The target was an ABM domain-containing protein from Alphaproteobacteria: MSRKPVVRMAELEIDPDTLETYRALLTEEIEASLALEDGVLSLSAVSIRDNPNRIRILEVYADQEAYEAHLRTPHFLKYKNQTAHMVTSLTLIEVDPIAMRAKP

The starting binder was a nanobody (VHH): QLQLVESGGGLVQAGGSLRLSCTASGRADSMGWFRQGPGKEREFVALINWDDGSTYYADSVKGRFTISRDNAKNTLYLQMNSLKSEDTAVYYCAAWAYDIAALRFYRYWGKGTRVTVSS

Co-folded model of the target and the binder:
């Protein structure tokens, strides 16, 4: 079985009443994921200018096993459980990388 | 378009109990309750994931309220015990369901049912 990165784009809309709390929980989850999981290669979250409740997250995992392990971590589960009621819309899109580069 | 119909609201004395119901017109991935008290913002109360039955509660209701489901009837319940005057609110049923045509999960709302807790 060849190793192939798993790349996903999450598109979320967040209830404006809980946006500040949501952003804090998302930041905590992202920091924990990168600090604790070698298989989480990149998590980049942004909000749409002038529509801050519209969130986009580009997620890059080393392979399918890394992605599945991420879903079982305590930090991901905390984020998922505590933010579930804040999410008004969600789309998860599997994507193929064209080029993903970052400076050291 | 998922439809949600709440029932079971009413007037109850402090310390009493009341059970709310919400029937969905179709399948949801999770369902829950929110409430809005007089002059207050809407707040989360409880959520249940439909497939595995796992639950999550706001701190203010833990130990007093129990969320549950009847999968066969697409019906959500909220058992409210040890009611306090601060529980007075309109209670809204919510559901999160996947819309195949839009390829998105959406949160849907009921119209609400009023609960008044008298001293």
């Amino acid at each position: 079985m060849s190793r192939k990165p798993v790349v996903r784009m999450a598109e979320l809309e967040i209830d404006p009443d809980t946006l500040e709390t949501y952003r804090a929980l998302l930041t905590e989850e992202i920091e924990a994921s990168l600090a604790l999981e070698d298989g989480v290669l990149s998590l980049s979250a942004v909000s749409i200018r002038d529509n801050p409740n519209r969130i986009r997250i580009l997620e890059v995992y080393a392979d399918q096993e890394a992605y599945e392990a991420h879903l079982r971590t305590p930090h991901f589960l905390k984020y998922k459980n505590q933010t579930a009621h804040m999410v008004t819309s969600l789309t998860l899109i599997e994507v193929d990388p064209i080029a993903m580069r970052a400076k050291p | 378009q998922l439809q949600l119909v709440e029932s079971g609201g009413g007037l109850v004395q402090a310390g009493g109990s009341l059970r709310l119901s919400c029937t969905a017109s179709g399948r949801a991935d999770s369902m829950g309750w929110f409430r809005q008290g007089p002059g207050k913002e809407r707040e989360f109360v409880a959520l249940i994931n439909w497939d595995d039955g796992s639950t999550y509660y706001a701190d203010s209701v833990k130990g007093r309220f129990t969320i549950s489901r009847d999968n066969a009837k697409n019906t959500l319940y909220l058992q409210m015990n040890s009611l306090k005057s601060e529980d007075t609110a309109v209670y809204y049923c919510a559901a999160w369901a996947y819309d195949i045509a839009a390829l998105r999960f959406y949160r849907y709302w009921g119209k609400g049912t009023r609960v008044t807790v008298s001293s």

The site on the target comprised a helical patch (Asn81, Gln82, Ala84 and His85), a strand from Thr88 to Thr91, and the loop residues Asp15, Asp17 and Val87. Both chains are numbered sequentially, without an antibody numbering scheme. All structures and binding effects were computed rather than measured, and may be mistaken.

## Round 1: W96T

The binder's Trp96 lay against target His85 and hydrogen-bonded to the backbone of Val87. W96T weakened predicted binding. No reliable complex emerged, perhaps because threonine is too short to reach either partner.

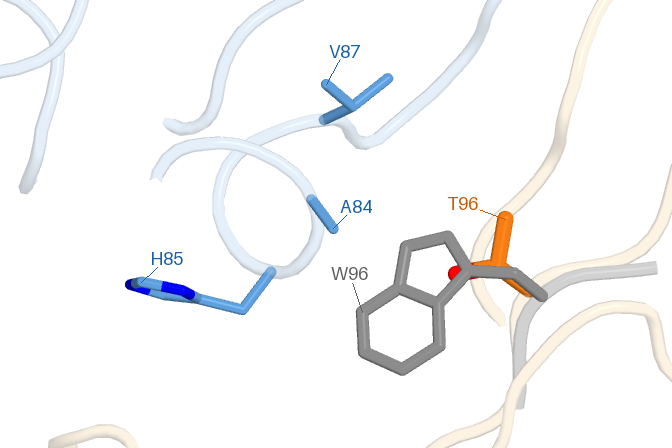
W96T laid onto the earlier pose near target His85 and Val87, with the old side chain gray, the new one orange and target residues blue. Throughout, dashed lines are the polar contacts of just the one model drawn; the discussion ignores those that don't recur across predictions.

## Round 2: R104L and F105D

The binder's Arg104 formed a salt bridge with target Glu11 and hydrogen bonds to Ser89 and Thr91, while Phe105 bonded through its backbone to Ser89 and Leu90. Predicted affinity after R104L and F105D stood below that of the starting design. The binder could not be placed with confidence, and the two effects could not be separated.

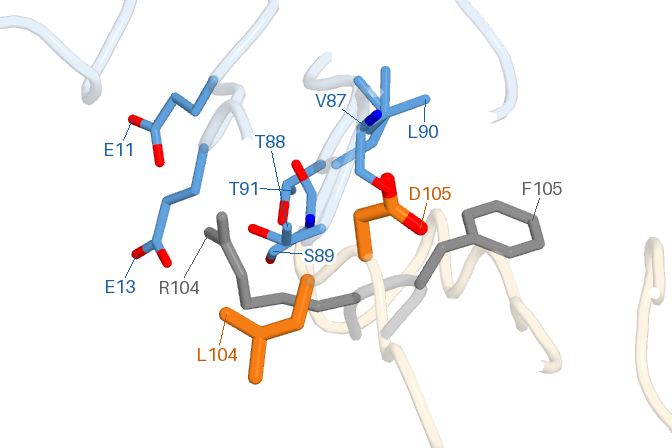
R104L and F105D on the earlier pose, with target Glu11, Ser89, Leu90 and Thr91.

## Round 3: R104Q

R104Q changed only the arginine, which also rested against target Thr91. With glutamine swapped in, the nanobody ended up a weaker binder in the prediction. Its contacts were uncertain, but polarity alone apparently could not replace arginine's reach or charge.

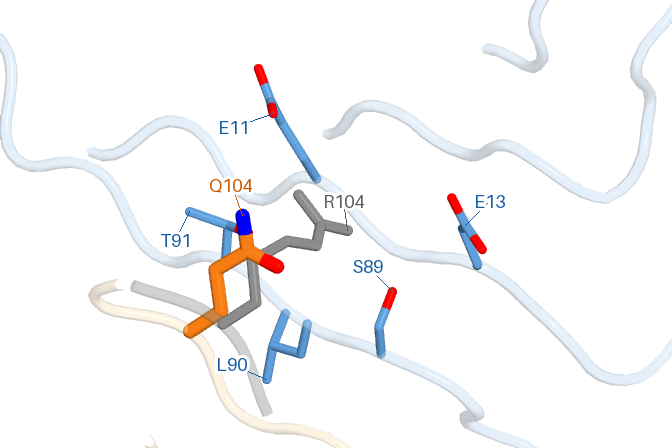
R104Q beside target Glu11, Ser89 and Thr91.

## Round 4: Y56H and R104N

Y56H altered a tyrosine that lay against target Gln82, and R104N shortened the side chain that reached Glu11, Ser89 and Thr91. Given both mutations, modelled binding dropped. No dependable pose was found; losing the arginine may have sufficed, leaving the histidine's effect unknown.

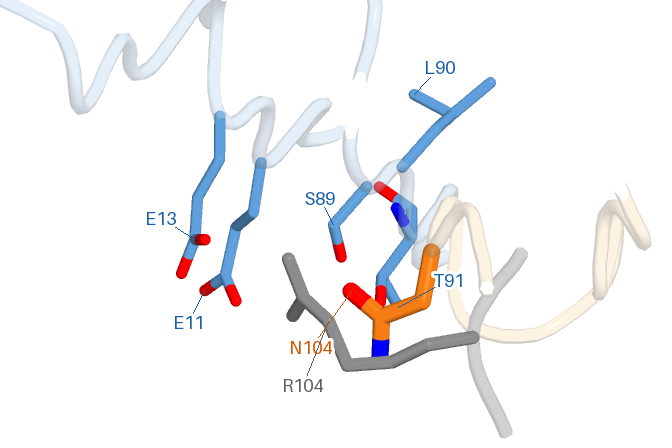
R104N overlaid on the earlier pose near target Glu11, Ser89 and Thr91.

## Round 5: W96M

W96M put a flexible hydrophobic chain in place of the ring touching target His85 and Val87. The mutation weakened computed binding and left the pose unresolved. Methionine lacks the indole's flat face and hydrogen-bond donor, so hydrophobicity alone was probably insufficient.

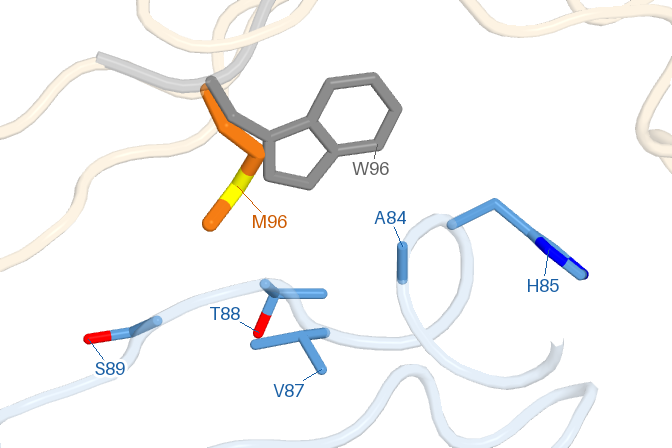
W96M on the earlier pose, near target His85 and Val87.

## Round 6: L47N and F105V

The binder's Leu47 covered target Ala84 and His85, and Phe105 paired its backbone with that of Leu90. Expected affinity after L47N and F105V fell below that of the start, which remained the best design so far. No clear binding mode emerged. A polar amide may have suited the helical patch poorly, although valine could equally have been responsible.

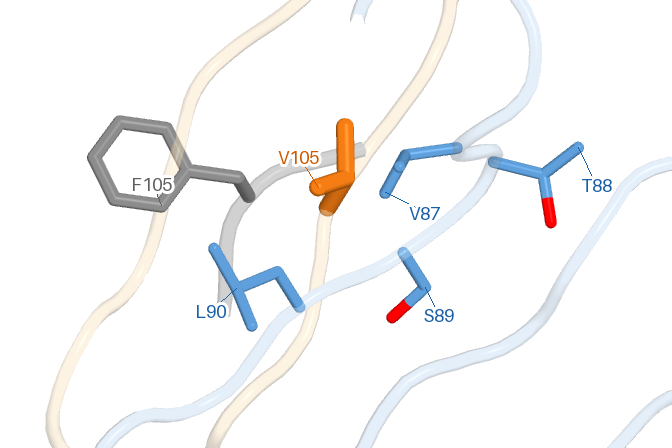
F105V laid onto the earlier pose beside target Val87 to Leu90.

## Round 7: L47I and F105L

L47I and F105L placed aliphatic side chains at the same positions, facing target Ala84 and His85 and the strand at Leu90, respectively. With these swapped in, the nanobody became a far stronger predicted binder, and both were carried forward.

Ile47 preserved the helix contacts, while Leu105 kept the backbone pairing and now also packed against target Leu90. The binder's Tyr56 gained contact with His85. Meanwhile, Leu103 lost its backbone hydrogen bond to target Thr91, and Arg104 lost its Glu11 salt bridge and its packing against Thr91. A better hydrophobic fit plausibly outweighed these losses, though this round alone could credit neither mutation.

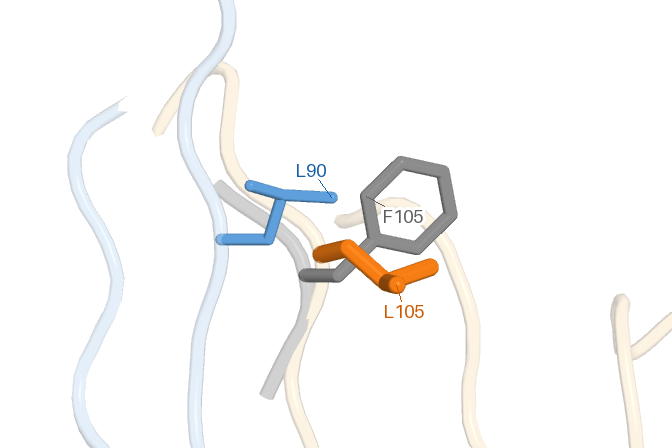
F105L beside target Leu90.

## Round 8: L103E

The binder's Leu103 now only grazed target Thr91. Given L103E, predicted binding dropped far below that of the best design so far, with no trustworthy pose. So slight a contact does not explain the loss, though an added negative charge may have been unwelcome at a site bordered by acidic residues.

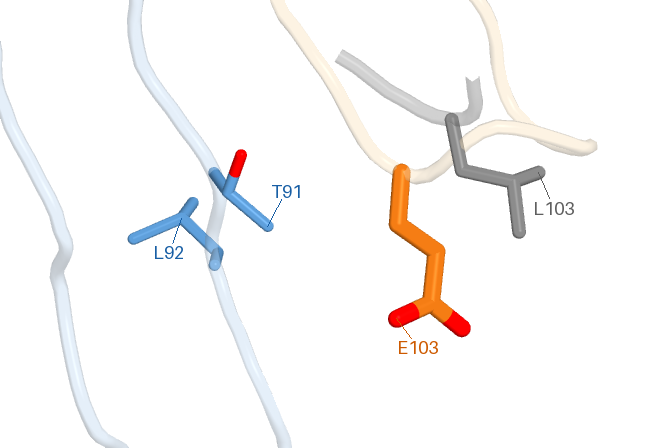
L103E on the earlier pose, near target Thr91 and Leu92.

## Round 9: R107Y

The binder's Arg107 formed a salt bridge with target Asp15, hydrogen-bonded to the His85 backbone, and lay along Thr88, backbone paired to backbone. R107Y greatly weakened modelled binding. The new contacts could not be established, but a neutral, rigid ring presumably could not reproduce arginine's polar interactions.

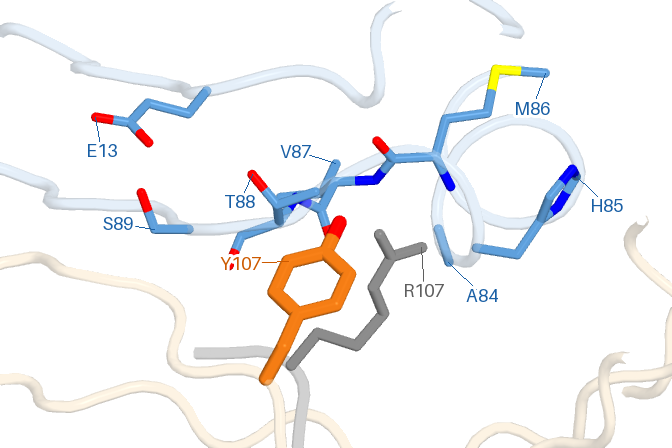
R107Y overlaid on the earlier pose near target His85 and Thr88.

## Round 10: Y56R

The binder's Tyr56 rested across target Asn81, Gln82 and His85. Computed affinity after Y56R stood far below that of the best design so far. Arginine still touched Gln82 and made hydrogen bonds to His85 and the Asn81 backbone. Such bonds compete with water and probably did not repay the loss of aromatic packing.

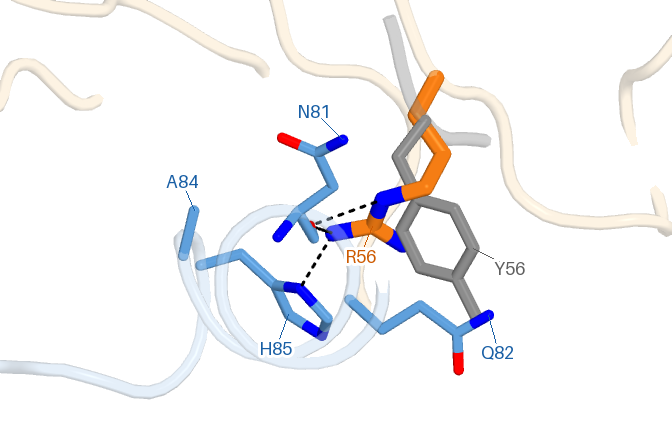
Y56R with target Asn81, Gln82, Ala84 and His85.

## Round 11: I47H

I47H introduced a polar ring where isoleucine met target Ala84 and His85. With histidine swapped in, the nanobody was predicted to bind about as well as before, and Ile47 was retained. His47 packed against Ala84 alone, suggesting that contact with His85 from this position was dispensable.

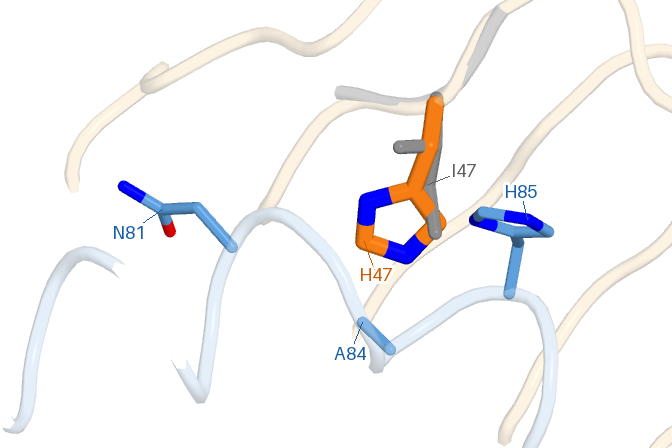
I47H near target Asn81, Ala84 and His85.

## Round 12: L103G

L103G removed the side chain of a leucine that scarcely reached target Thr91. Predicted binding rose, and the mutation was kept. Gly103 had equally little contact, so the interface offered no direct explanation. Glycine may have let the loop settle more easily without introducing glutamate's charge.

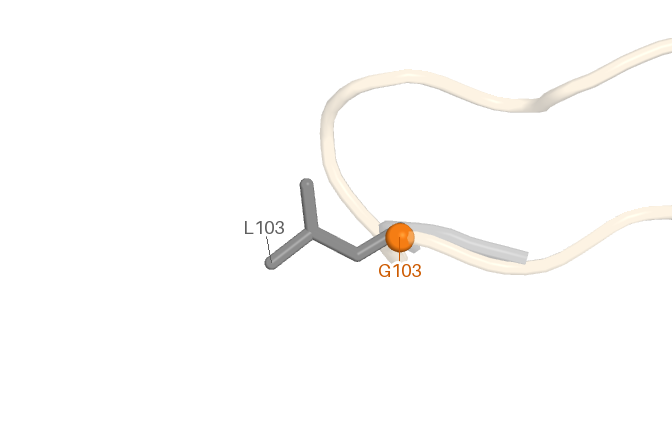
L103G, with no target residue close enough to be drawn.

## Round 13: R107S

R107S put a small polar residue in place of the arginine engaging target Asp15, His85 and Thr88. It sharply weakened predicted binding and gave no credible complex. Since tyrosine had fared similarly, the position probably depended on arginine's charge and reach.

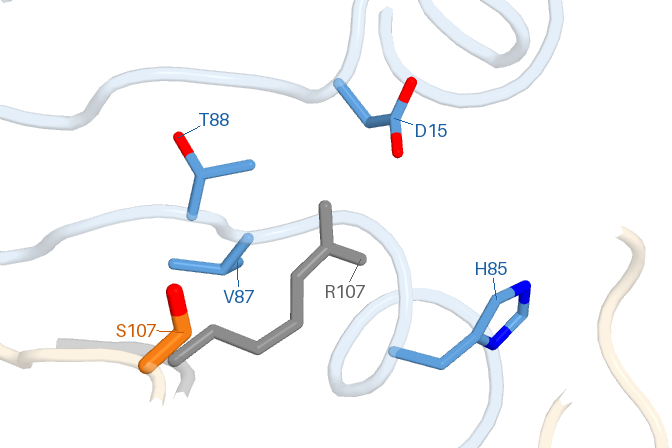
R107S on the earlier pose, with target Asp15, His85 and Thr88.

## Round 14: L105F

The binder's Leu105 met target Leu90 through both packing and backbone pairing. Modelled affinity after L105F, which restored the starting residue, stood far below that of the best design so far, and the pose was uncertain. This reversal isolated leucine's importance: it probably fitted against Leu90 in a way the bulkier ring could not.

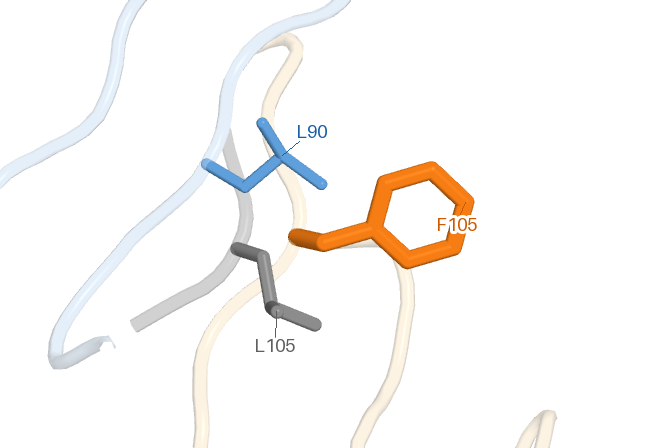
L105F beside target Leu90.

## Round 15: Y106L

The binder's Tyr106 lay against target Ser89. With Y106L, the nanobody ended up a stronger binder in the prediction, and the mutation was carried forward. Leu106 still touched Ser89, while Arg104 lost its hydrogen bond to target Thr91. These contacts do not account for the gain, although the smaller side chain may have sat more easily along the strand.

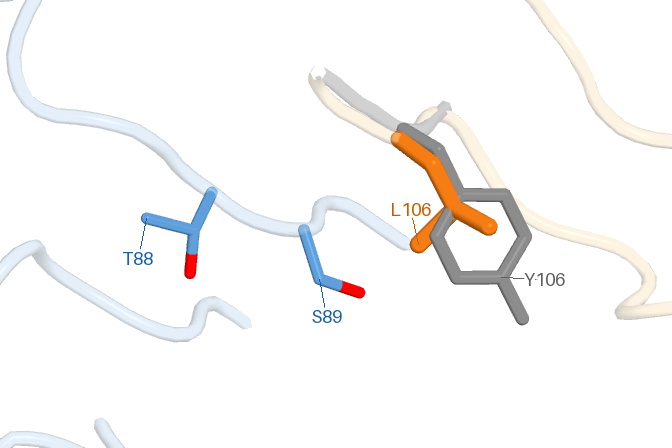
Y106L near target Thr88 and Ser89.

## Round 16: W96F

W96F substituted a smaller aromatic ring for the indole contacting target His85 and Val87. Computed binding dropped steeply, and the binder could not be reliably positioned. Like threonine and methionine, phenylalanine probably failed to combine broad packing with a hydrogen bond to the Val87 backbone.

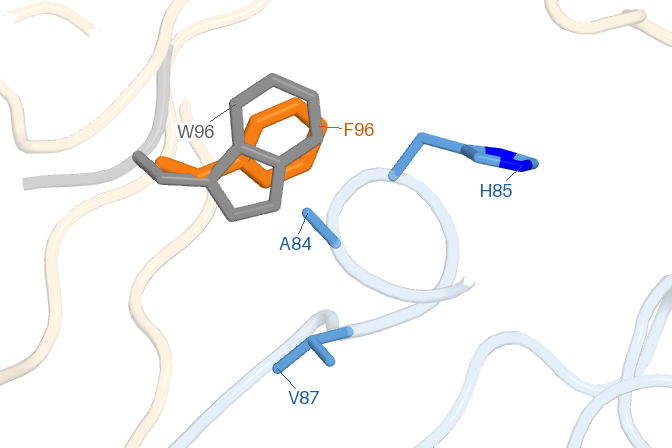
W96F laid onto the earlier pose near target Ala84, His85 and Val87.

## The resulting design and the target's preferences

The best design overall carried L47I, L103G, F105L and Y106L: QLQLVESGGGLVQAGGSLRLSCTASGRADSMGWFRQGPGKEREFVAIINWDDGSTYYADSVKGRFTISRDNAKNTLYLQMNSLKSEDTAVYYCAAWAYDIAAGRLLRYWGKGTRVTVSS

Its interface was modelled with confidence, and its predicted binding far exceeded that of the start.

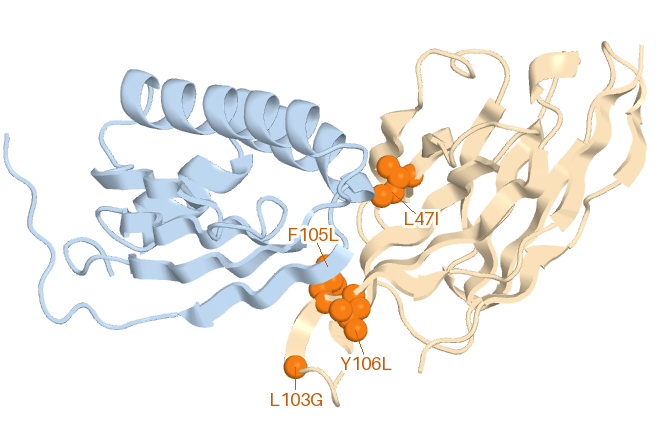
The whole final complex, with the target pale blue, the binder pale orange and side chains that differ from the start as orange spheres.

At the target's helix, the predictions favored surrounding His85 with the binder's Phe34, Phe44, Ile47, Tyr56 and Trp96. Tryptophan at 96, which also bonded to the Val87 backbone, outperformed every smaller replacement tried. Position 56 preferred tyrosine's ring to arginine, whereas 47 accepted either isoleucine or histidine.

Along the target's strand, they favored backbone pairing from binder positions 105 and 107, with leucine at 105 against Leu90 and arginine at 107 reaching Asp15. Arginine was also preferred at 104, beside target Ser89 and Thr91, although it was varied only in the starting design and its Glu11 salt bridge did not persist. Glycine suited 103, and leucine suited 106. The changes to avoid, on these predictions, were glutamate at 103, phenylalanine at 105, and the loss of Trp96, Arg104 or Arg107.